Substitutions in a nanobody against bacterial ribosomal protein bS20

Target, small ribosomal subunit protein bS20: MPNHKSCEKRLRQEKKRSARNNYVKSTINTLSKKIRSGISLEEKQQLLNKIYSDLDKAAKRNIIHKRTASRRKARIANYVNNLSKEDQS

Starting nanobody (VHH): EVQLVESGGGVVQPGGSLRLSCAASGFTLRKNIMSWVRQAPGKGPEWVSSILSPSGFTMYADSVKGRFTISRDNSKNTLYLQMNSLRPEDTALYYCAKDRFGGFDFDRSSQGTLVTVSS

The site is a helical surface of bS20 where L48, Y52, A74 and A77 lie among polar and basic side chains. In the starting complex, binder W47 and M59 meet target Y52, the CDR2 loop reaches target Q45 and N81, and CDR3 lies along the target helix running from R67 to N78. Binder D62 forms a salt bridge with target K57. Residues are numbered sequentially along each chain, with no antibody scheme applied.

All complexes here are predicted, and effects on binding are inferred from a computed assessment of their interfaces rather than measured. Each trial modifies the best design so far, the incumbent, and is compared with it.

Trial 1 makes F101E in CDR3, and predicted affinity falls. The phenylalanine rests against target A74 and N78, whereas the glutamate variant cannot be placed reliably on the target. A carboxylate may be poorly accommodated beside the nonpolar A74, even on a protein this basic.

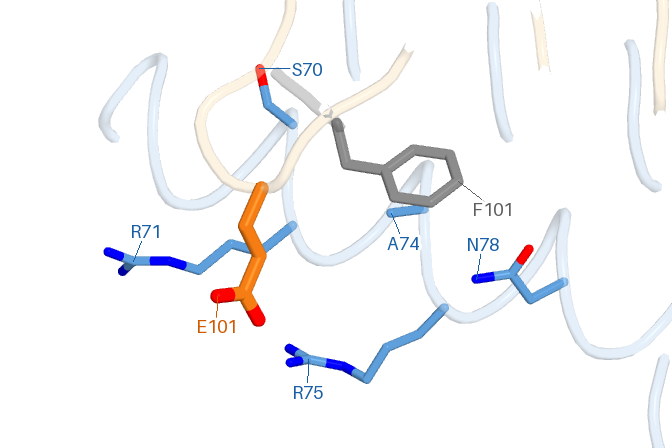
F101E is overlaid on the earlier pose, with the old side chain in gray, the new one in orange and target residues, including A74 and N78, in blue. In every panel, a dashed line is a polar contact in that particular model; the discussion ignores those that don't recur across predictions.

Trial 2, F57R at the end of CDR2, is disfavored by the calculation. The original ring lies against target Q45, and with arginine no dependable binding geometry emerges. The likely costs are the loss of a flat packing surface and the addition of positive charge near a basic target.

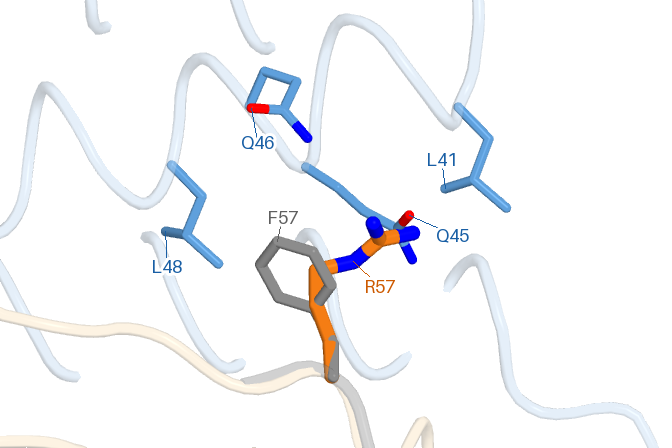
F57R is superimposed on the earlier pose beside target L41, Q45, Q46 and L48.

Trial 3 combines S55L/M59K/F104Q and is expected to reduce affinity. In the incumbent, binder S55 only grazes target S84, M59 spans target L48, N49 and Y52, and F104 leans on target R67. The variant's placement is uncertain. Making two hydrophobic contact residues polar is a plausible cause, but the substitutions cannot be judged separately.

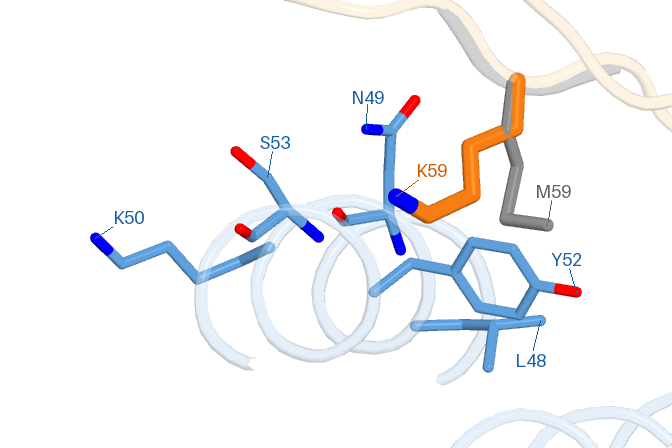
M59K is laid onto the earlier pose near target L48, N49 and Y52.

In trial 4, F101G, predicted binding is improved. Glycine gives up the ring's packing against target A74 and N78 and only skims Y52, S70, K73 and A74. Elsewhere, however, binder L52 gains contact with target L48, and binder F104 with target D56. Removing the side chain may let the nanobody settle more favorably, which glutamate, with its remaining bulk and its charge, apparently does not allow. F101G is carried forward.

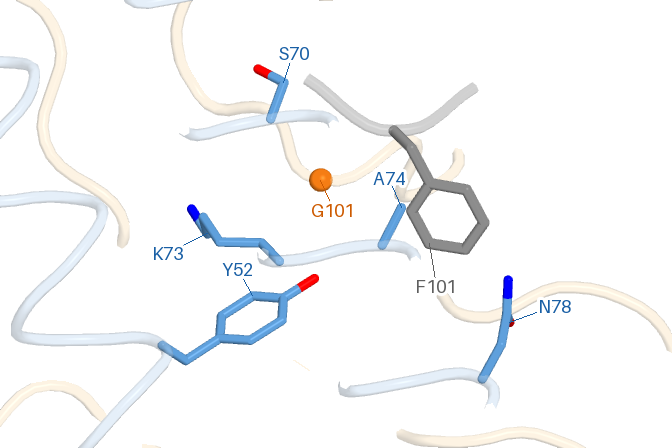
F101G is shown with target Y52, S70, K73, A74 and N78.

Trial 5 introduces I33L/S53R/G101S, and predicted affinity falls sharply. Beforehand, I33 in CDR1 sits against target A77, the backbone of binder S53 hydrogen-bonds to target N81, and G101 lightly touches the surface around target A74. The variant has no well-defined placement. Altered branching at 33 or extra volume at 53 or 101 could each disturb a close approach to this helix.

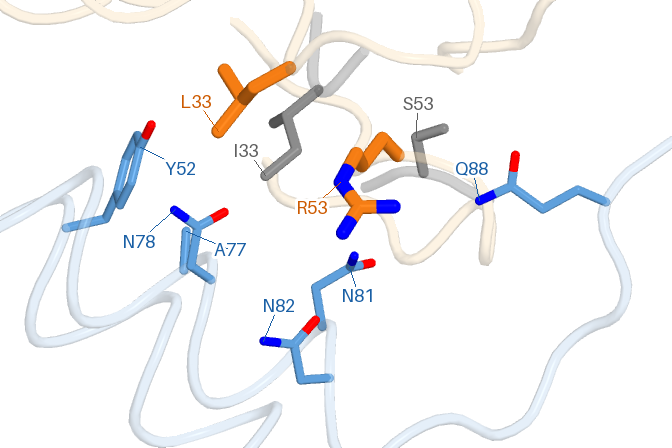
S53R and I33L appear with target Y52, A77, N78 and N81.

Trial 6, S50Q/P54N/D99A, is favored by the calculation. Binder S50 scarcely reaches target Y52, but the longer glutamine lies against it and makes a hydrogen bond, taking over the role that binder D99 loses on becoming alanine. In CDR2, P54 contacts target K85, while its replacement N54 hydrogen-bonds to target N81 and the backbone of S84 and also meets K85 and E86. Binder S53 adds a hydrogen bond to target N81, and binder F104 leaves target D56. Neutral amides plausibly suit these polar partners, though the trial isolates no single cause. All three substitutions enter the incumbent.

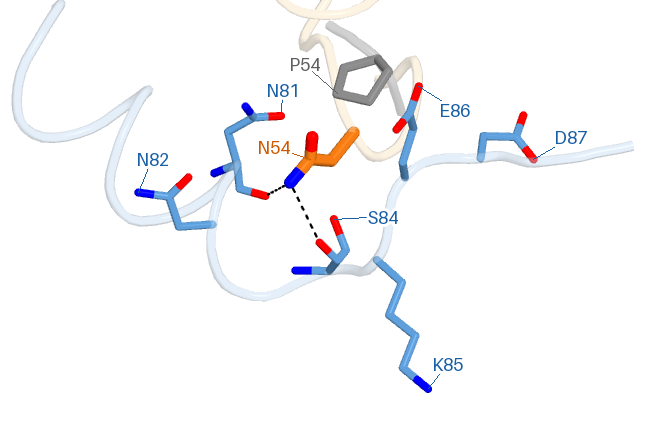
P54N is shown beside target N81, S84, K85 and E86.

With I33S/S53L in trial 7, predicted binding is greatly reduced. Binder I33 now touches target A77, N78 and N81, and binder S53 bonds to N81 through both backbone and side chain. No credible complex is obtained for the variant. The pair removes a hydrophobic contact and trades a small hydroxyl for nonpolar bulk, and either change could be responsible.

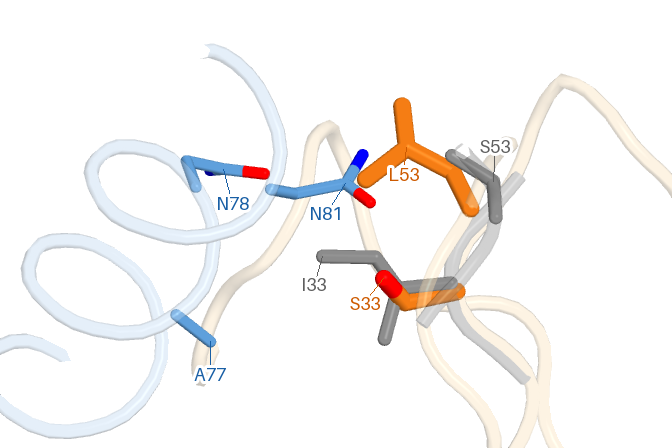
S53L and I33S are overlaid on the earlier pose with target A77, N78 and N81.

Trial 8 makes Q50Y alone, which the calculation strongly disfavors. Glutamine supplies packing and a hydrogen bond at target Y52, while tyrosine leaves the binding mode unresolved. Since serine and glutamine are both accommodated here, the rigid ring is probably too large for the space beside the target's own tyrosine.

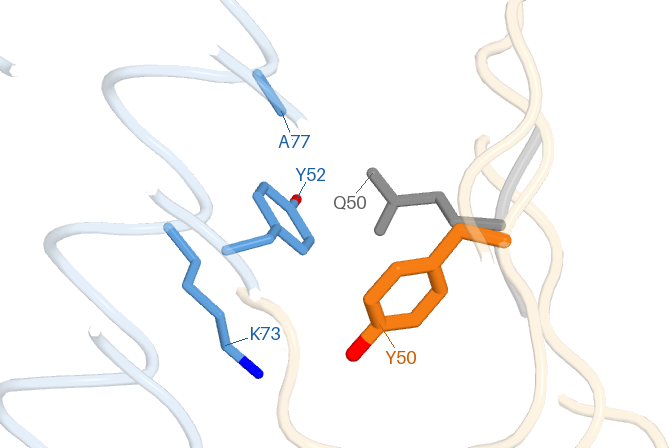
Q50Y is drawn with target Y52, K73 and A77.

Trial 9, M59V in the strand after CDR2, is expected to reduce affinity. Valine retains methionine's target partners, L48, N49 and Y52. Around it, binder L52 gains target A77 and V80, and binder F57 gains target K44, while binder I33 loses target A77 and binder N54 loses target K85. These exchanges do not clearly explain the result, though flexible methionine may fill the patch better than a short, branched residue.

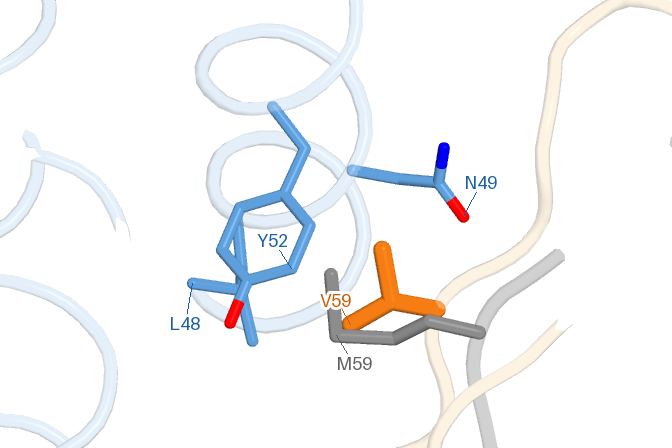
M59V is shown against target L48, N49 and Y52.

Trial 10 makes N54A, and predicted binding is essentially unchanged. Alanine loses the hydrogen bonds to target N81 and S84 and only brushes those residues, K85 and E86. The asparagine's bonds therefore seem to add little net benefit, perhaps because they replace similar bonds to water. The incumbent keeps N54.

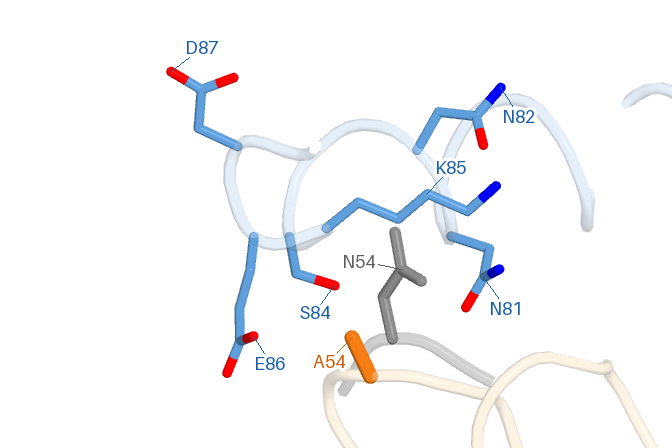
N54A appears alongside target N81, S84, K85 and E86.

For L29F/S55G/G56N, trial 11, predicted affinity falls. Binder positions 29 and 56 have no persistent target contact before or after, and G55 loses serine's glancing contacts with target Q45, N81 and S84. Neighboring binder N54 also loses its bonds and packing to target N81. Moving a glycine along CDR2 may reshape the turn, although an indirect effect of L29F in CDR1 is also possible.

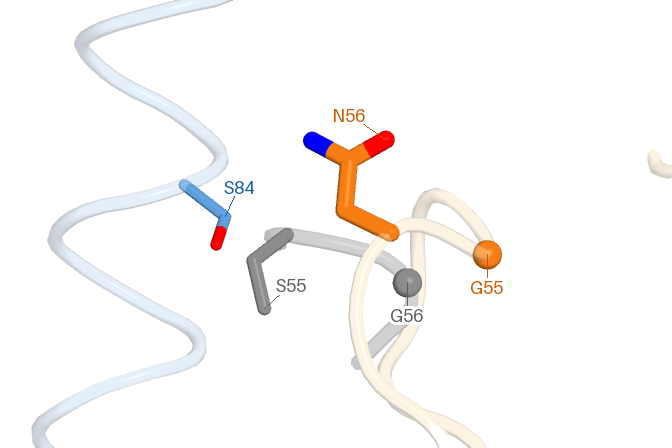
S55G and G56N are shown near target S84, with the old binder laid onto the new pose.

Trial 12, L52W/G102S, is expected to reduce affinity substantially. Binder L52 fits between target L48 and N81, and binder G102 passes lightly over target S70 and R71. The variant cannot be positioned with confidence. Tryptophan may overfill the leucine's space, but the serine's contribution is not separated from it.

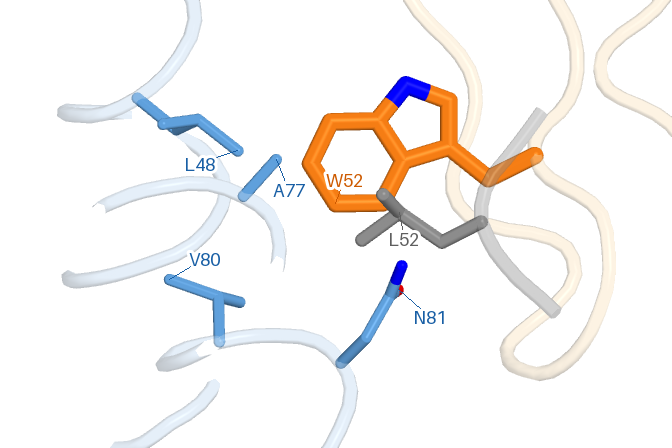
L52W is drawn among target L48, A77, V80 and N81.

Trial 13 brings S53D/R100K/G103E, and predicted affinity drops steeply. Binder D53 keeps the hydrogen bonds to target N81 and adds a salt bridge to K85. In CDR3, E103 meets target S70 more fully than glycine does, while K100 loses arginine's faint contact with target A74. Meanwhile binder L52 and N54 both lose packing against target N81, and N54 its bond to that residue's backbone. The contacts alone hardly account for so large a drop. Stripping water from the new carboxylates may cost more than the salt bridge returns.

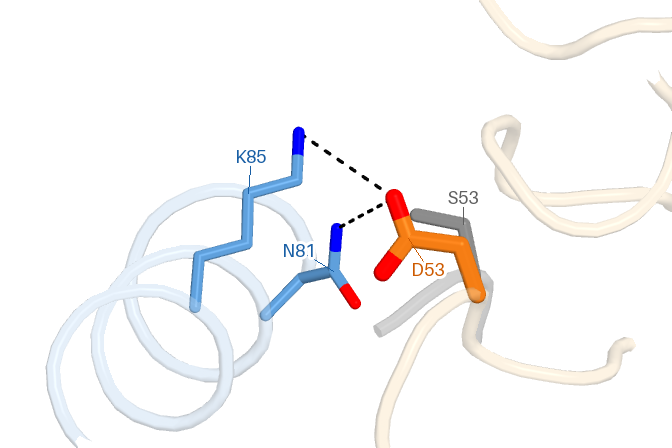
S53D is shown with target N81 and K85.

Trial 14, A99D/G102N, is expected to enhance affinity. Where binder G102 only skims target S70 and R71, asparagine hydrogen-bonds to Y52, lies against S70 and K73, and bonds to K73 through its own backbone. Binder E46 gains a salt bridge with target K60, and binder F104 gains contact with target K66. Neither residue at binder position 99 holds a steady target contact, so N102 is the likelier contributor, though aspartate could help through loop shape or charge. Both substitutions are carried forward.

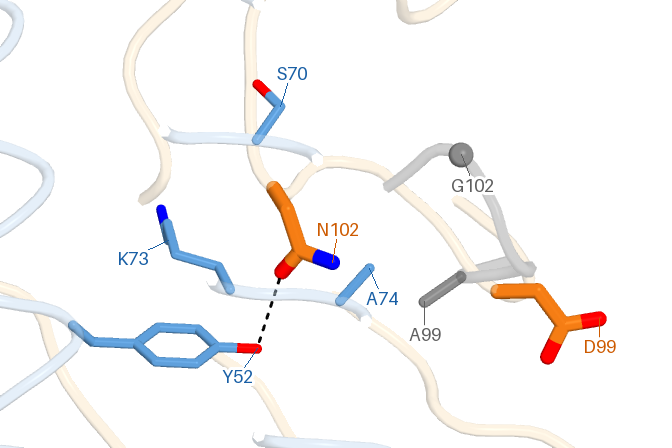
G102N and A99D appear with target Y52, S70, K73 and A74, the old binder superimposed on the new pose.

Trial 16 tests N54G/N102G only after the intervening pair described here: trial 15 makes I33D/L52Y, and predicted binding is markedly reduced. In the incumbent, binder I33 covers target A77 and N81, and binder L52 covers target L48 and N81. The I33D/L52Y variant yields no trustworthy arrangement. A charge beside A77 and a larger ring beside L48 both look ill suited to this aliphatic patch, but their effects are confounded.

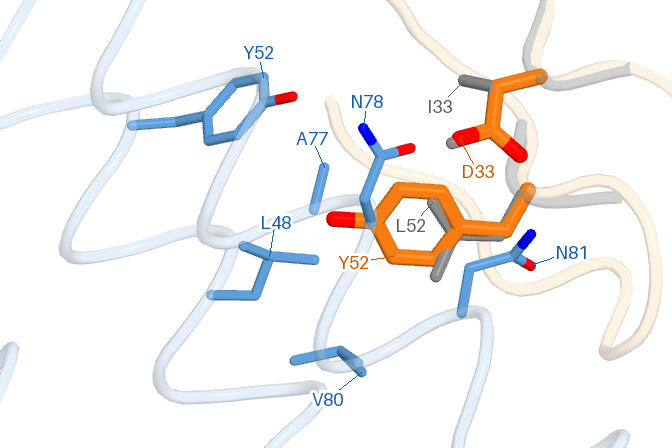
L52Y and I33D are laid onto the earlier pose near target L48, A77, V80 and N81.

Trial 16, N54G/N102G, is heavily disfavored by the calculation. Binder G54 loses the contacts with target N81, S84 and K85 and merely grazes Q88, while binder G102 loses target Y52, S70 and K73. The nanobody shifts, separating its E46 from target K60 and its F104 from target K66. Because alanine is tolerated at 54, loss of N102 is a reasonable suspect, although glycine at 54 may also loosen CDR2 in a way alanine does not.

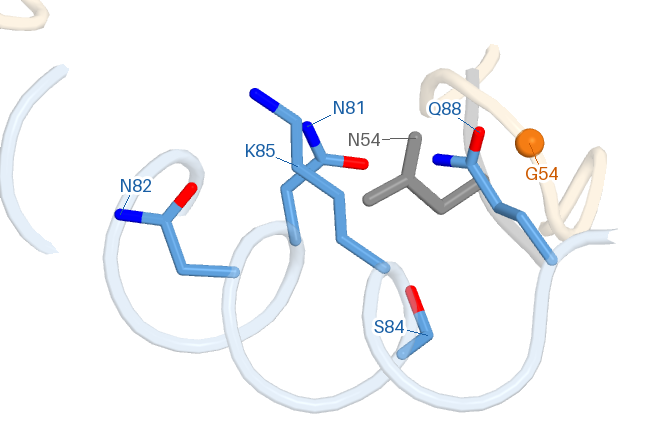
N54G is shown with target N81, S84, K85 and Q88.

In trial 17, Q50V/L52H/S55L, predicted affinity falls a long way. The incumbent uses Q50 to hydrogen-bond to target Y52, L52 to contact target L48 and N81, and S55 to hydrogen-bond to target Q45. The variant's binding mode is indeterminate. It puts nonpolar side chains at both hydrogen-bonding positions and a polar one at the hydrophobic position, probably mismatching the surface.

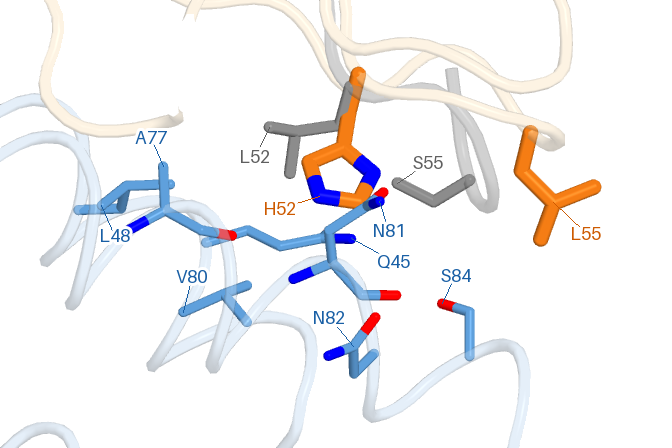
L52H and S55L are overlaid on the earlier pose with target Q45, L48, N81 and S84.

The best design overall is the incumbent from trial 14: EVQLVESGGGVVQPGGSLRLSCAASGFTLRKNIMSWVRQAPGKGPEWVSQILSNSGFTMYADSVKGRFTISRDNSKNTLYLQMNSLRPEDTALYYCAKDRGNGFDFDRSSQGTLVTVSS

It differs from the start by S50Q/P54N/F101G/G102N, with position 99 back at aspartate. Its predicted binding is greatly improved over the starting design, and its modelled interface is moderately confident.

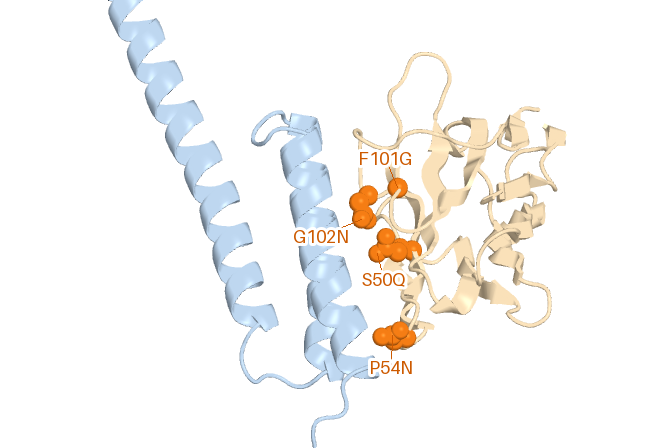
The whole final complex shows the target in pale blue and the binder in pale orange, with side chains that differ from the start as orange spheres.

The predictions favor a binder that surrounds target Y52 with both packing and neutral hydrogen bonds, the former from binder W47 and M59 and the latter from the amides of Q50 and N102. Around target L48, A77 and N81, they favor medium-sized aliphatic residues at binder 33 and 52 and a small polar one at 53, although these positions are varied only in combinations. Single substitutions support methionine over valine at 59, phenylalanine over arginine at 57, and glycine over phenylalanine or glutamate at 101. Binder position 54 accepts asparagine or alanine. At the margins, binder E46 and D62 pair with target K60 and K57, and binder F104 and D105 lie against target K66 and R67.

The calculations argue against tyrosine at binder 50, and against combinations that put rings at 52, bulk at 53 or new glycines in CDR2. They also give no support to adding acidic residues at the contact surface simply because bS20 is basic. Variants with new carboxylates at binder 33, 53, 101 or 103 are all predicted to bind less well, even when a salt bridge forms.